# Side-chain swaps in a minibinder against a deaminase-reductase domain

The surface this binder covers mixes aromatic and aliphatic side chains with charged residues and glycine-containing loops. It belongs to a bacterial bifunctional deaminase-reductase C-terminal domain-containing protein.

Target sequence: MKPYVICLMHSSLDGRTHPSRWRPKGAGTDWFEKIHDELGGDAWVIGRITGSEFAKGKPYPATSSETFPRQNWFARRDAKTYGVVLDAQGKIGWGRSDIGGDPIVVVLTEGVPDSHLAGLRGEGVSYIFAGKSEIDLALALDILNRELGVKRLLVEGGGVANGAFLRAGLIDEFNLILSPAVDGASGAPFVFSSTEADSDKRAPLAAMTLEGVRELGSGVLLLRYLIKNDPQAVGK

Our helical, 84-residue minibinder starts as: SSERDRRIRELLKRLKELVNEVKINDEDELQDIFIQFKEVFDELNRLIDEGHKEAQKIADRLIFIFIFYFNAYLHSPEFDKFKQ

Co-folded model of the target and the binder:
């Protein structure tokens, strides 16, 4: 089964996610953590680049001779909340087993070397396999639900990770903390982005229904949209 | 201990002040603010080495602040040194 998927992001009016560039200054970040806690989740998901900033280790040595089956492996199954990191090619050497007390679960493809799996096992970092060469997000969500009981999942960036969930038709709800600020830079990061390979694909959205608008203070809004995906539009 | 709890409260107060400084300073002034965040992060690491689990959660929150506010610095040589 699929968890209920909530994308939560904070952006400027022009959809950018790098607040130090925003003007006027003073668009605070203190709402993201509060709204994250209010929404509640059994897991939160971030992409590889964002995930690598929490890493304390180095890439695992390529010298292990041990082999492992391409089967999901769980160091922890009893957590209230899991930190899920997309790392298709196994590039992150963790040096830890949790982020903020939430055990790490890494989403891998089957091509990841055994030496990387040895490193994850040695550090107590759970992993799942979802796809052969590219991550199959629908499969990843099904595994997280069936094996870890994840029912509510927060996708929290970056823009490439959000974009992958969007294009796969997997987002059920979008929550946007919208600050009264503008970035305006041509290279500033977006709430939703694509890779070069996916740049021609469209969002498979049948409907977005405004469920709520909350004024959080100082002109900051929380916008909540329910999403109806169009399964026939996925991949196009 | 109450001494470690006091050290944590002082670090949180300083972190709040630094976050406010980020909100009011231009992007090209962030290097000085980055140095002050490093001081907070170094003290958090000392507390982590002493076994204080709450310090690790605060350090993780600091990393989220860096991801959110300091995107350009996350891929700089200065930040690589900061991560240790």
């Amino acid at each position: 089964m699929k968890p209920y998927v909530i994308c939560l992001m904070h952006s400027s009016l022009d959809g950018r996610t790098h607040p130090s560039r925003w003007r006027p200054k003073g668009a605070g970040t203190d709402w993201f953590e509060k709204i994250h806690d209010e929404l509640g989740g059994d897991a939160w998901v971030i992409g590889r680049i964002t995930g690598s900033e929490f890493a304390k280790g180095k890439p695992y040595p390529a010298t292990s001779s041990e082999t492992f089956p391409r089967q999901n492996w769980f160091a922890r199954r009893d957590a209230k909340t899991y930190g899920v990191v997309l790392d298709a090619q196994g590039k992150i050497g963790w040096g830890r087993s949790d982020i903020g007390g939430d055990p790490i679960v890494v989403v891998l493809t089957e091509g990841v070397p055994d030496s990387h799996l040895a490193g994850l096992r040695g550090e107590g970092v759970s992993y799942i396999f979802a796809g052969k060469s590219e991550i199959d997000l629908a499969l990843a969500l099904d595994i997280l639900n069936r094996e870890l009981g994840v029912k509510r999942l927060l996708v929290e960036g970056g823009g490439v990770a959000n974009g992958a969930f969007l294009r796969a038709g997997l987002i059920d709800e979008f929550n946007l903390i919208l600050s009264p600020a503008v970035d305006g830079a041509s290279g500033a990061p977006f709430v939703f982005s694509s890779t070069e390979a996916d740049s021609d694909k469209r969002a498979p959205l049948a409907a977005m229904t405004l469920e709520g608008v909350r004024e959080l203070g100082s002109g900051v809004l929380l916008l909540r949209y329910l999403i109806k995906n169009d399964p026939q539009a996925v991949g196009k | 201990s109450s001494e470690r709890d006091r050290r944590i409260r002082e670090l949180l107060k300083r972190l709040k002040e630094l976050v406010n400084e980020v909100k009011i300073n231009d992007e090209d002034e962030l290097q000085d603010i980055f140095i002050q965040f490093k001081e907070v992060f170094d003290e958090l690491n000392r507390l982590i080495d002493e076994g204080h689990k709450e310090a690790q959660k605060i350090a993780d929150r600091l990393i989220f602040i860096f991801i959110f506010y300091f995107n350009a610095y996350l891929h700089s040589p200065e930040f690589d040194k900061f991560k240790q």

Every structure here is a model, and every verdict on binding is computed rather than measured. Each variant carries swaps in the parent sequence, meaning the best binder so far.

## F34Y

Could F34Y boost the binder's affinity? Yes, predicted binding rises greatly. On binder helix 2, phenylalanine has no lasting target contact, whereas tyrosine rests against target E53 and hydrogen-bonds to it. The added hydroxyl plausibly anchors the ring to that carboxylate. Binder K23 and K38 also gain salt bridges, to target D30 and E53 respectively. We keep the swap.

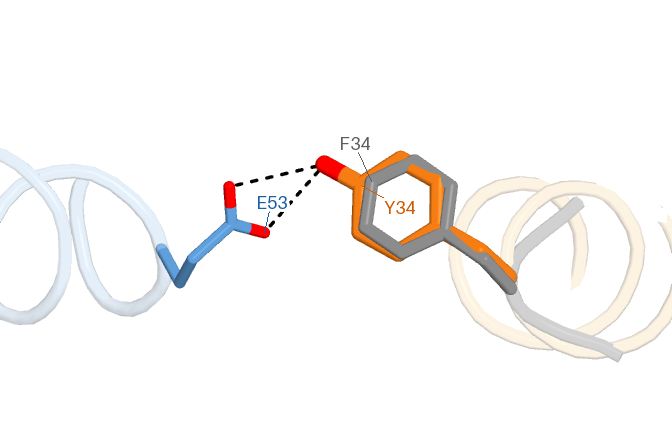
F34Y beside target E53, with the old binder overlaid on the new pose: old side chain gray, new orange, target residues blue. The close-ups each come from a single predicted structure, whose polar contacts are dashed; only those that persist from model to model count as bonds in the text.

## Y34R

So if we introduce Y34R, does binding go down? Yes, it is predicted to drop. Arginine might seem a natural partner for target E53, but it finds no stable contact, and the binder shifts. With phenylalanine also trailing tyrosine, this position appears to want ring and hydroxyl together. Y34 stays.

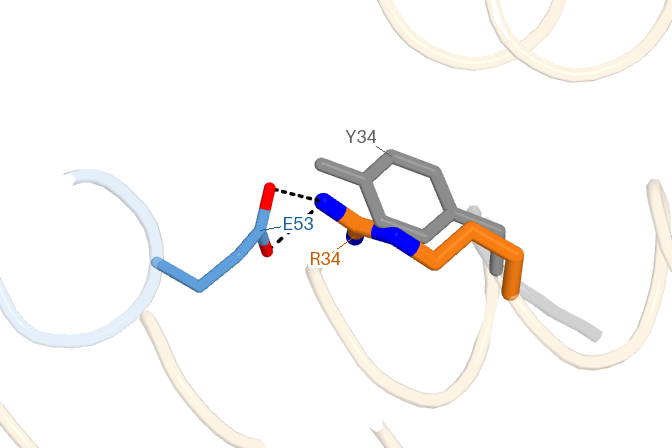
Y34R beside target E53.

## E27H, Q56E and R61M

Does the variant with E27H, Q56E and R61M hold on more tightly? Seemingly not; its modeled grip loosens. Binder position 27 gives up a salt bridge to target R21, position 56 a hydrogen bond to target K56, and position 61 salt bridges to target E33 and D37. The pose also moves. Lost polar pairing is a likely cause, though we cannot single out one swap.

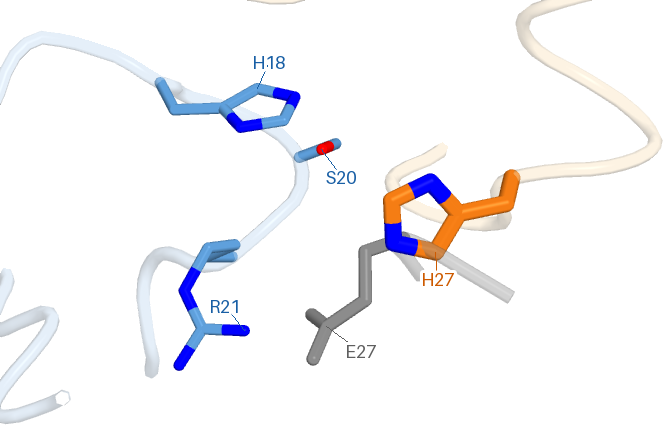
E27H with target H18, S20 and R21.

## F64I

Would you say the binder attaches better after F64I? No, it is predicted to attach less well. From binder helix 3, phenylalanine touches target F32 and F54, while isoleucine reaches only F54. The shorter, branched side chain probably underfills this aromatic patch, so the parent sequence stands.

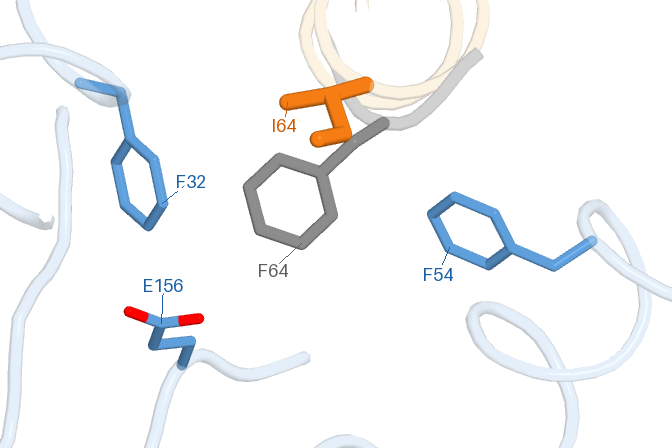
F64I with target F32, F54 and E156.

## D60Y and Y69R

Could D60Y with Y69R strengthen binding? No, predicted binding falls sharply. In the parent sequence, binder D60 pairs with target R96 and hydrogen-bonds to the backbone of target G100, while binder Y69 lies against target P19 and T29. The variant cannot be placed reliably, so we have no new contacts to explain the fall.

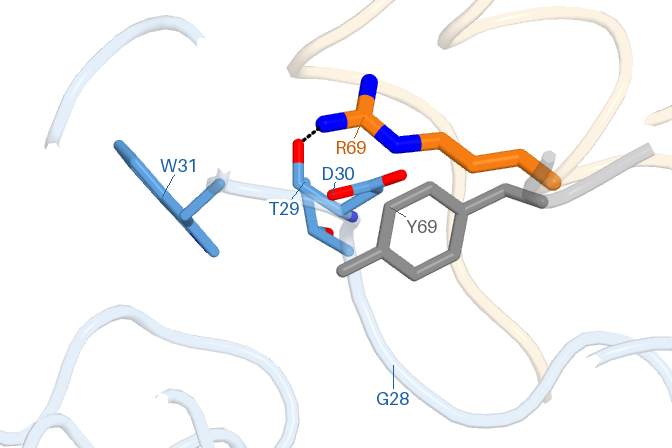
Y69R with target G28, T29, D30 and W31, the old binder overlaid on the new pose.

## F64Y, I65M and D80Q

If we introduce F64Y, I65M and D80Q, does binding go down? No, the prediction goes far up. Binder Y64 keeps target F32 and F54, adds target H36 and W44, and hydrogen-bonds to target E156. Tyrosine seems suited to an aromatic pocket containing a carboxylate. Binder M65 still touches target E33, and Q80, on binder helix 4, newly meets target I49. The swaps share the credit, and all three enter the parent sequence.

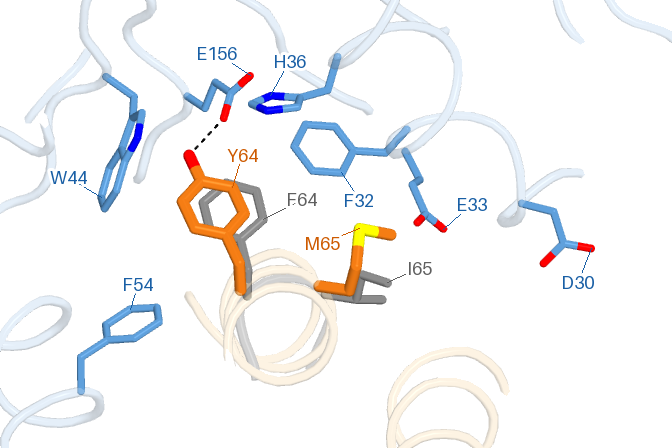
F64Y and I65M with target F32, E33, H36, W44, F54 and E156.

## D26E, F41M and D60R

Does the variant with D26E, F41M and D60R grip more tightly? Seemingly not; its computed hold is far weaker. Binder E26 keeps a salt bridge to target R23 but loses target K25, while binder M41 still touches target F54. Binder R60 pairs with target D102, abandoning target R96 and G100. That charge reversal may be costly, but it is not tested alone.

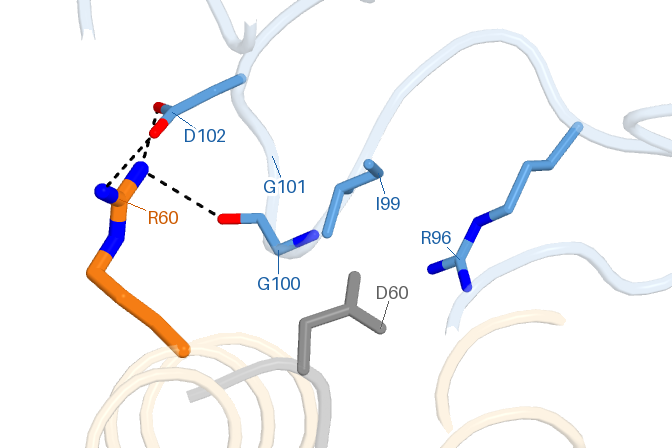
D60R with target R96, I99, G100 and D102.

## K23H and D60L

Can you say whether the binder attaches better after K23H and D60L? No, it attaches far less well in the model. H23, on binder helix 1, trades a salt bridge with target D30 for a hydrogen bond to the backbone of target G28. Binder L60 touches target W44 and D102 but cannot replace aspartate's polar bonds, and the pose shifts. These new contacts apparently cannot make up for the lost charge pairs.

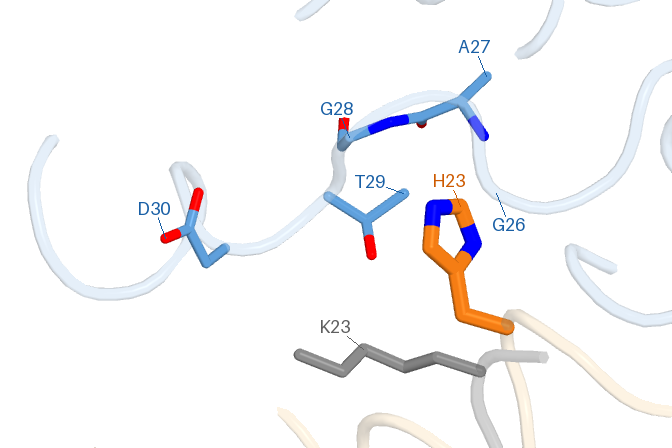
K23H with target G26 through D30.

## N45Y and K83N

Could N45Y with K83N raise affinity? No, we expect a large reduction. Binder Y45 keeps target K56 and adds target R96, but binder N83 loses lysine's salt bridge to target E53. Binder F68 also slips from target M9 and E156. Either the missing charge or the added bulk could be responsible.

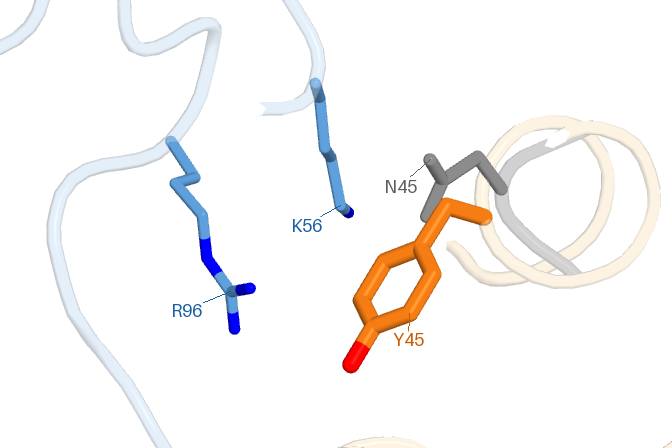
N45Y with target K56 and R96.

## F68L

So if we make F68L, does binding go down? Yes, predicted binding drops. Phenylalanine on binder helix 3 reaches target M9, H10, F32 and E156; leucine retains only F32. Binder Y64 and Y69 also lose touch with target F32. A broad ring seems to fill this space better than a smaller aliphatic group, so F68 stays.

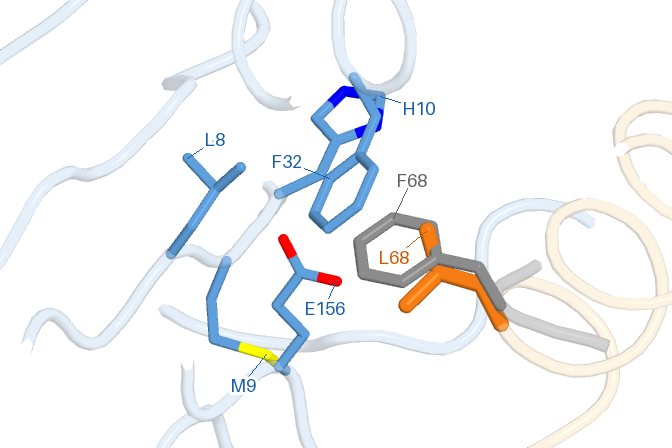
F68L with target M9, H10, F32 and E156.

## F41D, M65Q and A72L

Does the variant with F41D, M65Q and A72L hold more firmly? Seemingly not; its predicted grip loosens greatly. Binder D41 loses the ring's contact with target F54, binder Q65 hydrogen-bonds to target E33, and binder L72 touches target H18 and P189 just as alanine does. Replacing a hydrophobic contact with a charge is a plausible cause, though the other swaps may contribute.

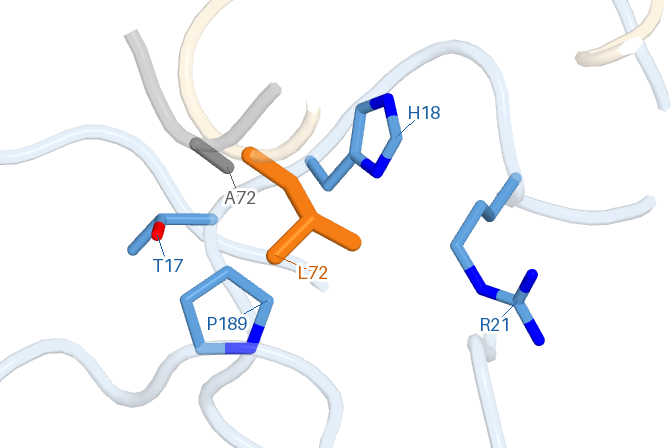
A72L with target T17, H18, R21 and P189.

## N25A, M65R and F68Y

After N25A, M65R and F68Y, does the binder attach better? No, about as before, by prediction. Binder loop position 25 still only grazes the target. Binder R65 gains a salt bridge to target E33, and binder Y68 hydrogen-bonds to the backbone of target H10, but binder Y69 loses target H10 and F32. Gains and losses may cancel, and the parent sequence stays.

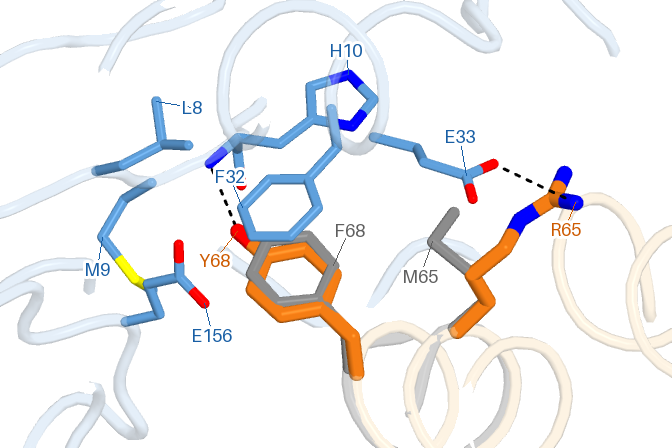
F68Y and M65R with target M9, H10, F32, E33 and E156.

## N25A and I67L

Could N25A with I67L boost binding? Yes, predicted binding improves. The backbone of binder A25 now hydrogen-bonds to target S20. L67, on binder helix 3, keeps target T50 and E53 and adds F54, perhaps because leucine branches farther from the backbone and fits this target helix better. Neither swap is tested alone, and we carry both forward.

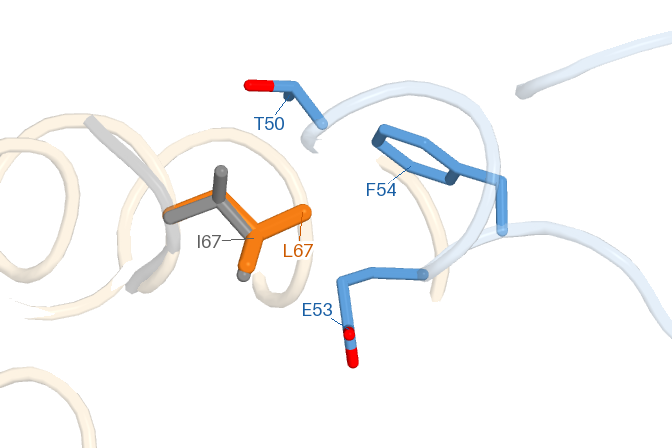
I67L with target T50, E53 and F54.

## Q56W, I63Y and L74R

If we introduce Q56W, I63Y and L74R, does binding go down? Yes, it is predicted to drop steeply. In the parent sequence, these helix 3 positions meet target K56, target F54, and target I49, T50 and E53, respectively. Larger side chains may crowd that face, but without a trustworthy pose this remains a guess.

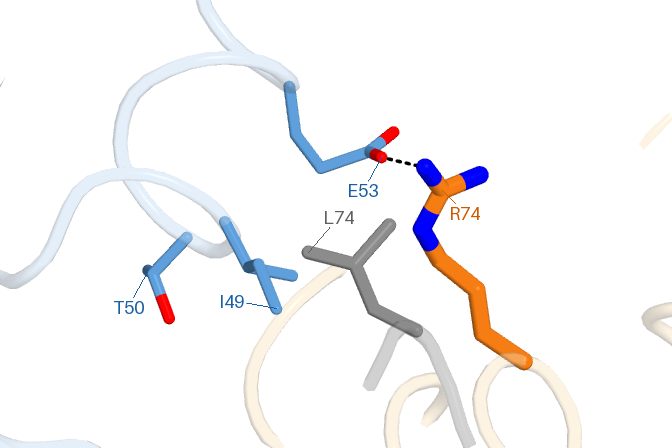
L74R with target I49, T50 and E53.

## Y73V and L74S

Does the variant with Y73V and L74S hold on more tightly? Seemingly not; its modeled grip is much looser. Binder V73 settles against target H18, but binder S74 loses leucine's contacts with target I49, T50 and E53. The binder shifts, and its D26 loses its salt bridges. Small, polar serine probably leaves that patch uncovered, although valine may share the blame.

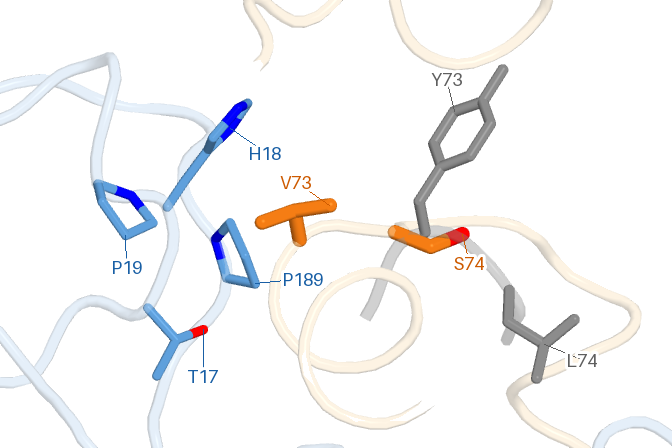
Y73V and L74S with target T17, H18, P19 and P189, the old binder overlaid on the new pose.

## What the predictions favor

The best design combines N25A, F34Y, F64Y, I65M, I67L and D80Q, and is predicted to bind far better than the start.

Its sequence is: SSERDRRIRELLKRLKELVNEVKIADEDELQDIYIQFKEVFDELNRLIDEGHKEAQKIADRLIYMFLFYFNAYLHSPEFQKFKQ

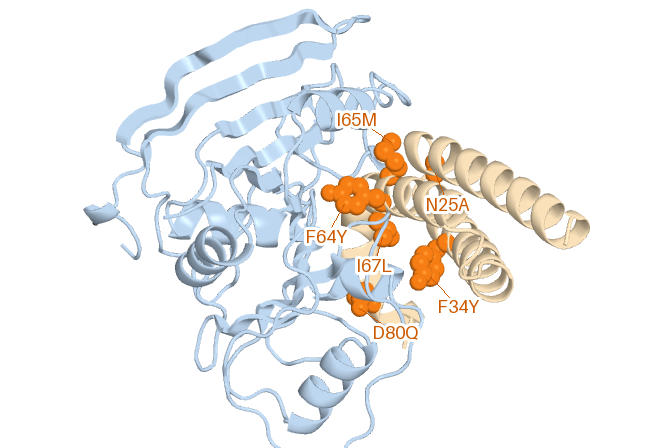
The final complex, with the target pale blue, the binder pale orange and side chains that differ from the start as orange spheres.

Binder helix 3 carries most of the interface. The predictions favor aromatic rings at binder positions 64 and 68, around target F32, and tyrosine at position 34 on helix 2, facing target E53. Single swaps support these preferences.

With less certainty, because the swaps come in groups, they favor a hydroxyl on binder ring 64 for target E156, and hydrophobic binder residues at 41, 63, 67 and 74 against the target helix spanning I49 to F54. Around that core they favor complementary charges: acidic binder residues at 26, 27 and 60, and basic ones at 23, 61 and 83.

They disfavor arginine at binder position 34 and smaller aliphatic residues at 64 or 68. Every variant that replaces binder D60 or L74 also has far weaker predicted binding, always alongside other swaps, so both residues are prudent to preserve.